# A nanobody against a DUF982 protein

An arginine sits on a loop beside acidic and hydrophobic helix residues in the target, a DUF982 domain-containing protein from the Rhizobium/Agrobacterium group. All structures and outcomes here are computed, and real binding may differ.

Target sequence: MESGTNGSNFNLIGWRSSNVTSSIKRVFRPLRFDREGNGCIFIGSVEDAIEFVADSWPVRAGEAYENALQACIDGINDRISPNAVRQILYSSATAAGLHVSE

Starting nanobody: QVQLVESGGGLVQAGGSLRLSCAASGSIANIFQIGWYRQAPGKQREVVATSRTSDRTNYADSVKGRFTISRDNDKNTVDLQMNNLKPEDTADYYCRALIRLGGGSLDLYWGQGTQVTVSS

Folding the sequences together gives this model.
């Protein structure tokens, strides 16, 4: 992920431990995304999903990408449930050819 | 209220360069992502380049090595340097940002667009 606390990334993440445990994250049963290089990443909240779609989606154009992004936006705004976000993220990722599993 | 204002478009010969700029203003709590999209006549809008607030950048394959996105944190702007322009780069170019407002809502905002025409 982005480096350090002296640049842009420090200022967004530096208080995470105290507010994350008391924040209401929009959790859902995690999705597993397999990656080249033999790692995997688990996405289990709407907050993590929007970061993943914004930073890690391989082709950031087209219907699958825009549907995933809009679902995450709608979830953050509490317009749809976290499980609805999960379902749209799963189907959009599959349509985009990502290796996603439940 | 949030406003995105693009500038820098125009007519340029193939092989030339242009620099687009997008300035964000208004009641912004945080800009989650900002970038450039383009739409040529009769085509779907496509992403050109994006930048996260963490300085992560991504480019469409068709522009890699020719276009560079950069941010100016002091001016709240994002620029797109476009080099070695080709006629197929002709399009309306739009700034788009995913922004959290001071009241907590998160939404996408678009600028008005700036036209780039690359003559052969």

Numbering runs sequentially along each chain, not by an antibody scheme. Substitutions are always in the nanobody, and each variant is compared with the parent, the best design so far.

## CDR2 and CDR3

What follows from Asp55→Gln in CDR2 + Arg100→Lys in CDR3?

Prediction: Binding is essentially unchanged, and the parent stays. Nanobody residue 55 has no stable target contact in either form. Arg100 only grazes target Ile76, and lysine gives up little by losing that touch.

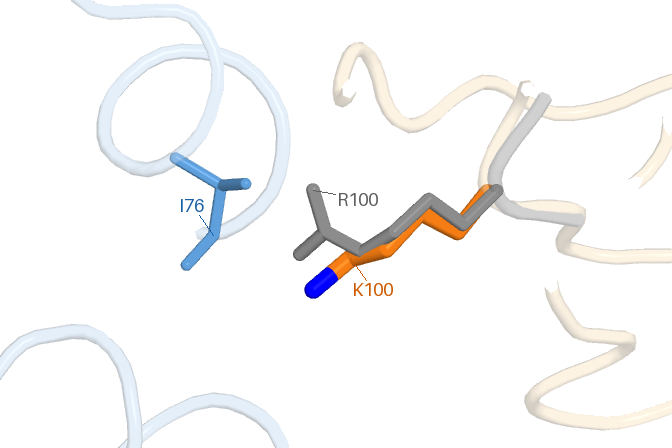
Arg100→Lys near target Ile76, with the old side chain gray, the new one orange and target residues blue. Throughout, dashed lines are the polar contacts of just the one model drawn; some don't hold up in repeat predictions, and the text doesn't count them.

How does Ser54→Asn in CDR2 + Leu108→Ile in CDR3 fare?

Prediction: The variant is a better predicted binder and becomes the parent. Neither side chain at position 54 engages the target. Leu108 lies against target Leu69 and Ile73, whereas isoleucine keeps only Ile73, so the contacts do not explain the gain.

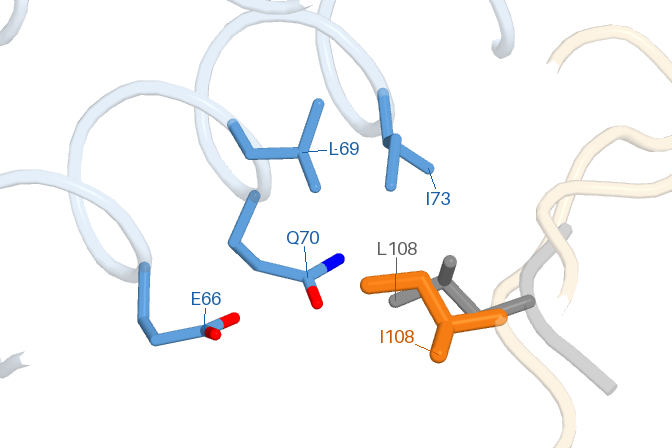
Leu108→Ile with target Glu66, Leu69, Gln70 and Ile73.

What about Arg96→Asn + Ile108→Tyr, both in CDR3?

Prediction: The pair strongly destabilizes the modelled complex, leaving no reliable binding pose. In the parent, Arg96 forms a salt bridge with target Glu66, and Ile108 rests on target Ile73. Asparagine is short and neutral while tyrosine adds bulk, so either could be responsible.

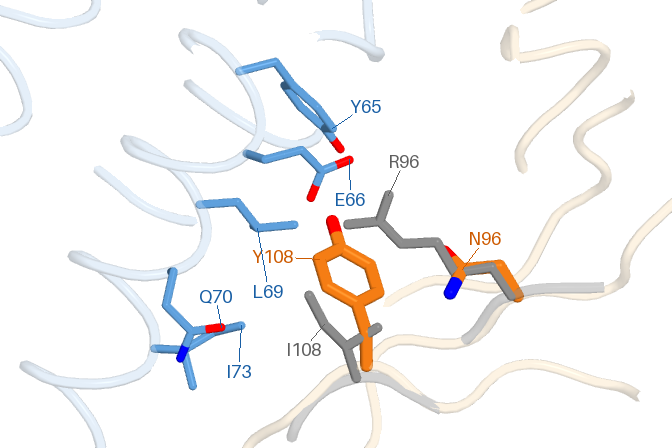
Arg96→Asn + Ile108→Tyr, laid onto the parent's pose, near target Glu66, Leu69 and Ile73.

## Around target Arg60 and Ala54

What does Asn58→Tyr do in CDR2?

Prediction: The complex is about as stable as before, and the parent is kept. Asn58 hydrogen-bonds to target Arg60 and lies against it. Tyrosine loses that bond but covers target Val59 as well as Arg60 in a shifted pose, perhaps an even trade.

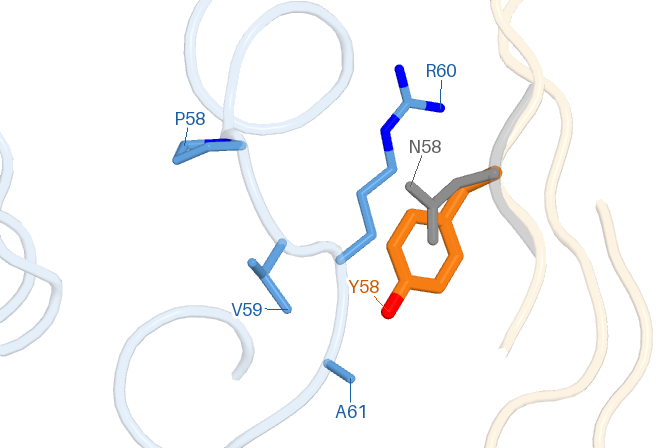
Asn58→Tyr by target Val59 and Arg60, with the old binder laid onto the new pose.

And Gln33→Leu in CDR1 + Thr50→Ile in CDR2?

Prediction: These substitutions are predicted to stabilize the complex and are carried forward. Gln33 merely brushes target Ala54 and Tyr65, and Thr50 brushes target Arg60. Leucine now packs against Ala54 and isoleucine against Arg60, while a shift in pose lets nanobody Arg52 hydrogen-bond to the backbone of target Asp55. An arginine's hydrocarbon stem can suit a hydrophobic partner, though neither substitution can be credited alone.

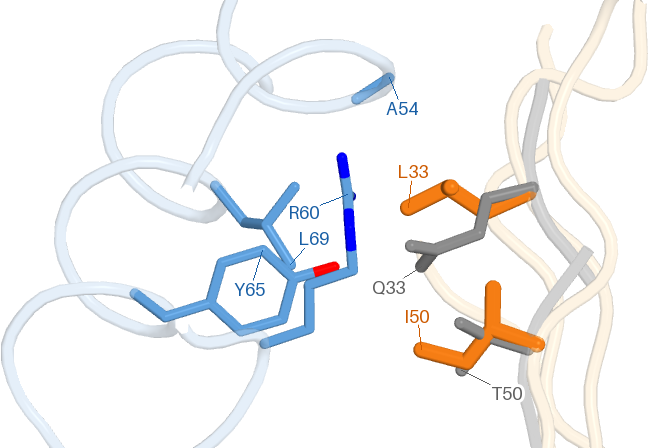
Gln33→Leu + Thr50→Ile by target Ala54 and Arg60, with the old binder laid onto the new pose.

## CDR1 and CDR3 along the target helices

What comes of Phe32→Leu in CDR1 + Leu98→Phe in CDR3?

Prediction: This is a much poorer predicted binder. Phe32 covers target Ile50 and Glu51, which leucine hardly reaches. Phe98 extends from target Ile73 to Ile50 and Leu69, but the pose moves and nanobody Arg52 loses its salt bridge with target Asp55. Extra packing in one place may be upsetting the fit elsewhere.

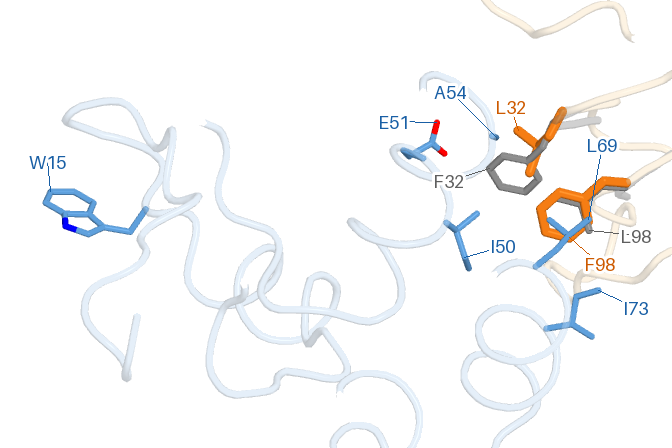
Phe32→Leu + Leu98→Phe among target Ile50, Glu51, Ala54, Leu69 and Ile73.

How does CDR1 take Asn30→Ser + Leu33→Glu?

Prediction: Modelled stability falls sharply. Position 30 moves from target Trp15 to Ile13 as the pose changes. Glu33 abandons leucine's packing on target Ala54 and only skims Tyr65. A carboxylate plausibly fits badly near the target's acidic Glu51 and Asp55.

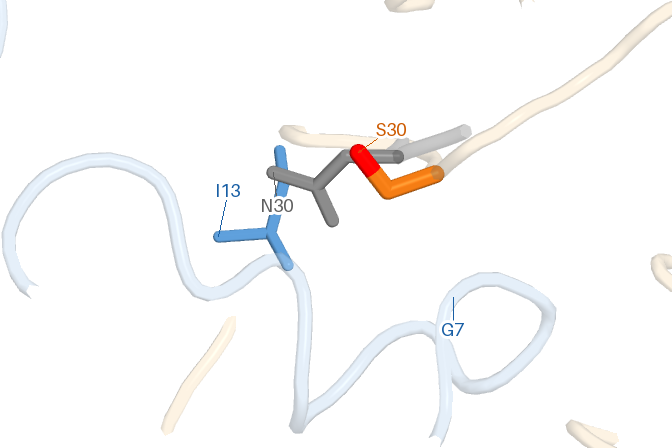
Asn30→Ser near target Gly7 and Ile13, with the old binder laid onto the new pose.

What happens with Gly104→Asn + Ser105→Asn in CDR3?

Prediction: A far poorer predicted binder results. The original residues make glancing contact with target Ile76 and Asn77, respectively, and both asparagines just skim Asn77. The pose shifts, taking nanobody Phe32 off target Ile50 and breaking the hydrogen bond from nanobody Asn58 to target Arg60. The loop may need glycine's flexibility, but the local contacts do not settle this.

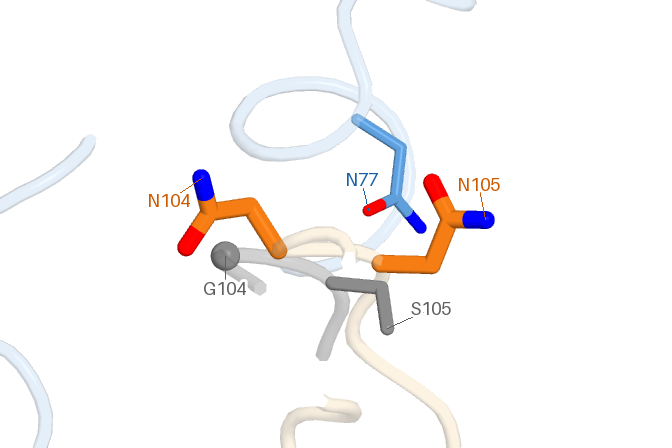
Gly104→Asn + Ser105→Asn beside target Asn77.

## The acidic residues of the target

What is the effect of Arg96→Tyr alone in CDR3?

Prediction: The complex is predicted to be greatly destabilized, with no dependable pose. Tyrosine cannot replace the salt bridge to target Glu66. Together with the earlier asparagine variant, this suggests that position 96 needs a long, positive side chain.

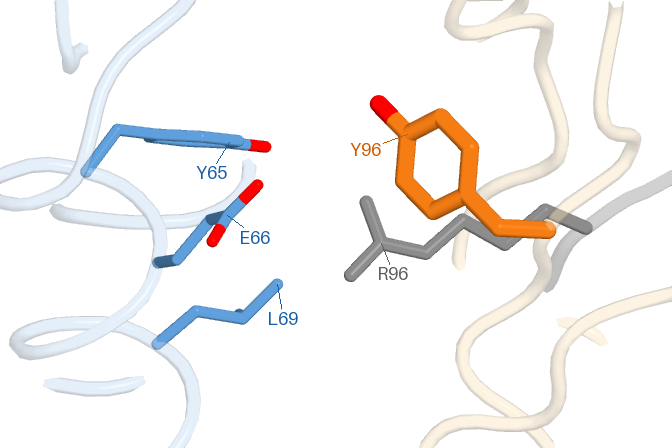
Arg96→Tyr with target Tyr65, Glu66 and Leu69.

Where does Arg52→Asp in CDR2 + Gly104→Ile in CDR3 lead?

Prediction: The variant is a far poorer predicted binder. Arg52 binds both the side chain and backbone of target Asp55, despite sitting near the positive target Arg60. Aspartate pairs with Arg60 instead but faces the like charge of Asp55, apparently a bad exchange. Ile104 loses glycine's faint touch on target Ile76 and may also distort its loop.

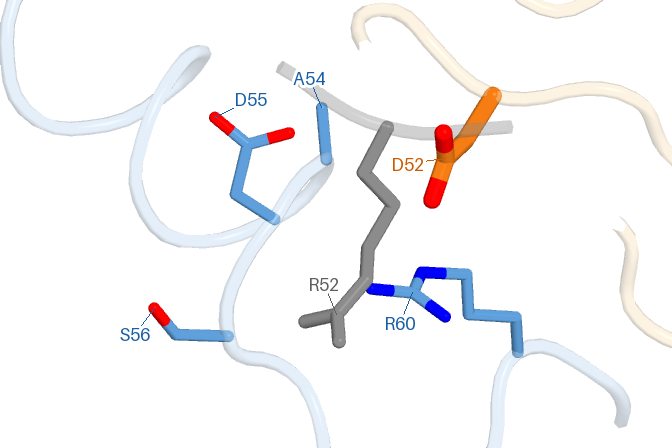
Arg52→Asp near target Asp55 and Arg60.

What does Asn30→Arg bring to CDR1?

Prediction: This substitution stabilizes the modelled complex, giving a new parent. Asn30 rests on target Trp15, whereas arginine forms a salt bridge with target Glu51. The pose adjusts, and nanobody Phe32 regains its packing on target Ala54. The new charge pair probably drives the gain.

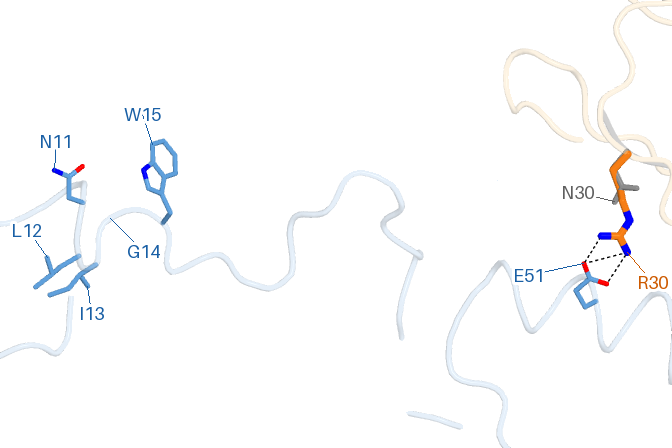
Asn30→Arg with target Trp15 and Glu51.

How about Arg52→His in CDR2 + Ser105→Ala in CDR3?

Prediction: Predicted binding is poorer. Histidine hydrogen-bonds to the backbone of target Ala54 but lacks arginine's contacts with target Asp55 and Arg60, possibly because it is shorter. Nanobody Arg56 also loses its salt bridge with Asp55. Position 105 stays in slight contact with target Asn77.

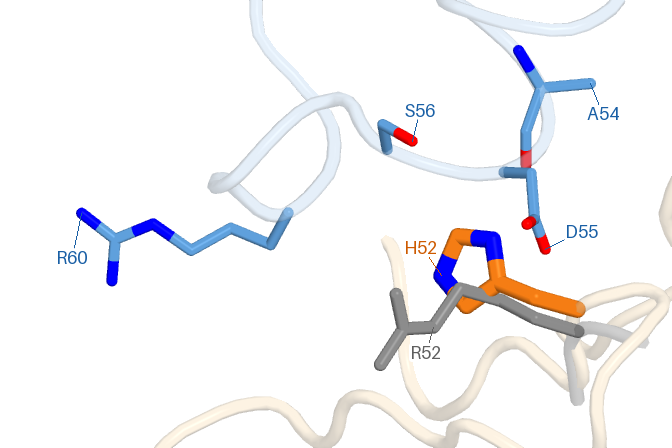
Arg52→His among target Ala54, Asp55 and Arg60.

## From target Ile50 to Arg60

What results from Phe32→Thr in CDR1 + Asp107→Phe in CDR3?

Prediction: The pair is expected to destabilize the complex severely. Phe32 spans target Ile50, Glu51 and Ala54, while threonine scarcely meets Ala54. Position 107 trades a marginal contact with target Ile73 for one with Asn77. Losing the broad ring at 32 is a likely cause, as in the leucine variant, although neither isolates it.

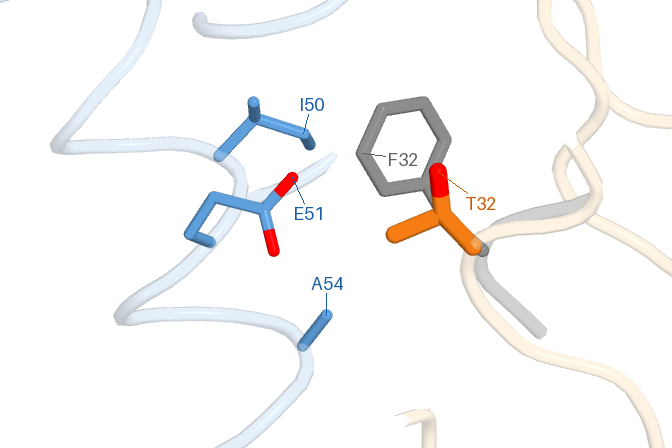
Phe32→Thr with target Ile50, Glu51 and Ala54.

How does CDR2 respond to Arg52→Phe + Arg56→Met?

Prediction: The design becomes a much poorer predicted binder. Phe52 still lies against target Arg60 but cannot hydrogen-bond to the backbone of target Asp55, and Met56 forfeits the salt bridge to that aspartate. Hydrophobic side chains seem to leave Asp55 poorly served.

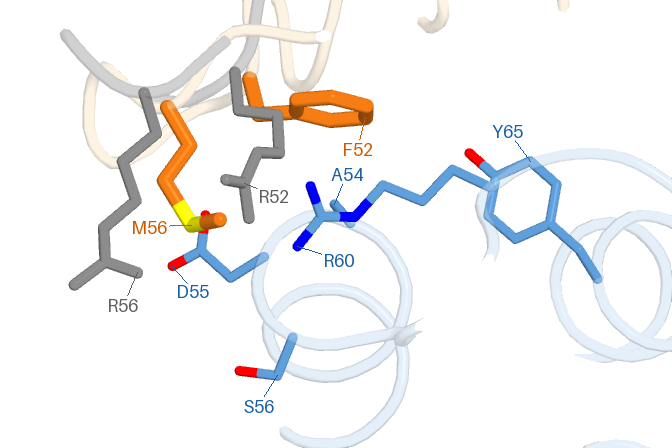
Arg52→Phe + Arg56→Met near target Asp55 and Arg60.

## Target Ala54 and the helix facing CDR3

What about Leu33→Gln in CDR1 + Arg100→Asn in CDR3?

Prediction: The modelled complex is less stable. Glutamine retains the packing on target Ala54 and adds hydrogen bonds to its backbone and to target Tyr65. Asn100 escapes the like charge of target Arg26 but loses contact with target Ile76. In the shifted pose, nanobody Ile50 and Arg52 leave target Arg60, so lost packing may outweigh the new bonds.

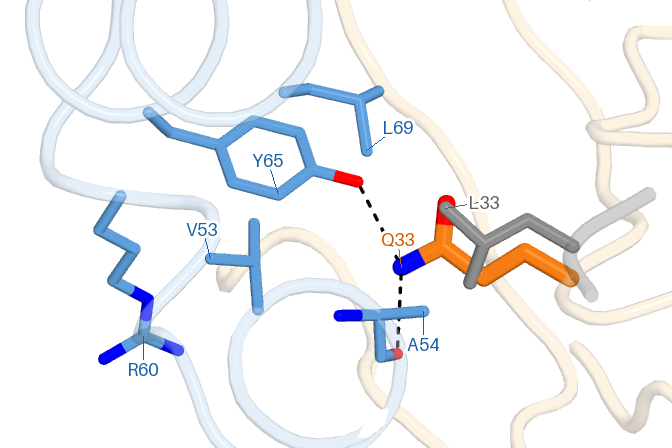
Leu33→Gln with target Ala54, Arg60 and Tyr65.

What follows from Ser105→Thr + Ile108→Arg in CDR3?

Prediction: Computed stability drops steeply. Thr105, like serine, only brushes target Asn77. Arg108 keeps isoleucine's contact with target Ile73 and adds packing on Leu69, a salt bridge with Glu66 and a hydrogen bond to Gln70. These contacts do not explain the loss, though competition with nanobody Arg96 for target Glu66 is conceivable.

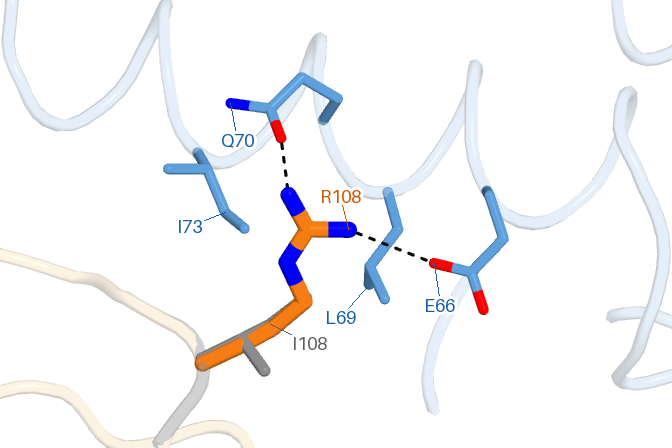
Ile108→Arg with target Glu66, Leu69, Gln70 and Ile73.

## The resulting interface

The best design carries Asn30→Arg + Gln33→Leu + Thr50→Ile + Ser54→Asn + Leu108→Ile. It is a far better predicted binder than the start, with a confidently modelled interface.

Final nanobody: QVQLVESGGGLVQAGGSLRLSCAASGSIARIFLIGWYRQAPGKQREVVAISRTNDRTNYADSVKGRFTISRDNDKNTVDLQMNNLKPEDTADYYCRALIRLGGGSLDIYWGQGTQVTVSS

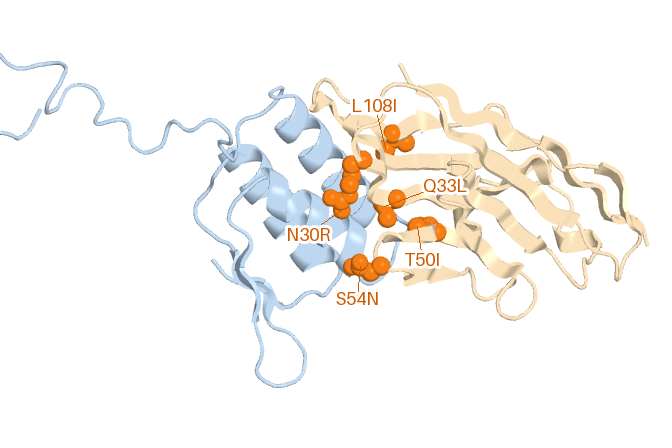
The final complex, with the target pale blue, the nanobody pale orange and side chains that differ from the start as orange spheres.

The predictions favor arginines facing the target's acids: nanobody Arg96 at Glu66, Arg30 at Glu51, and Arg52 and Arg56 at Asp55. Single substitutions support the first two most directly.

They also favor hydrophobic cover, with nanobody Phe32 across target Ile50, Glu51 and Ala54, Leu33 on Ala54, and Leu98, Leu106 and Ile108 over the target patch formed by Ile50, Ile73 and Ile76. Target Arg60 suits packing from nanobody Ile50, with asparagine or tyrosine at 58.

Above all, they argue against replacing nanobody Arg96. Paired substitutions also caution against replacing Arg52, shrinking Phe32, placing an acid at 33, enlarging Gly104, or putting bulky residues at 98 or 108, even where these add contacts.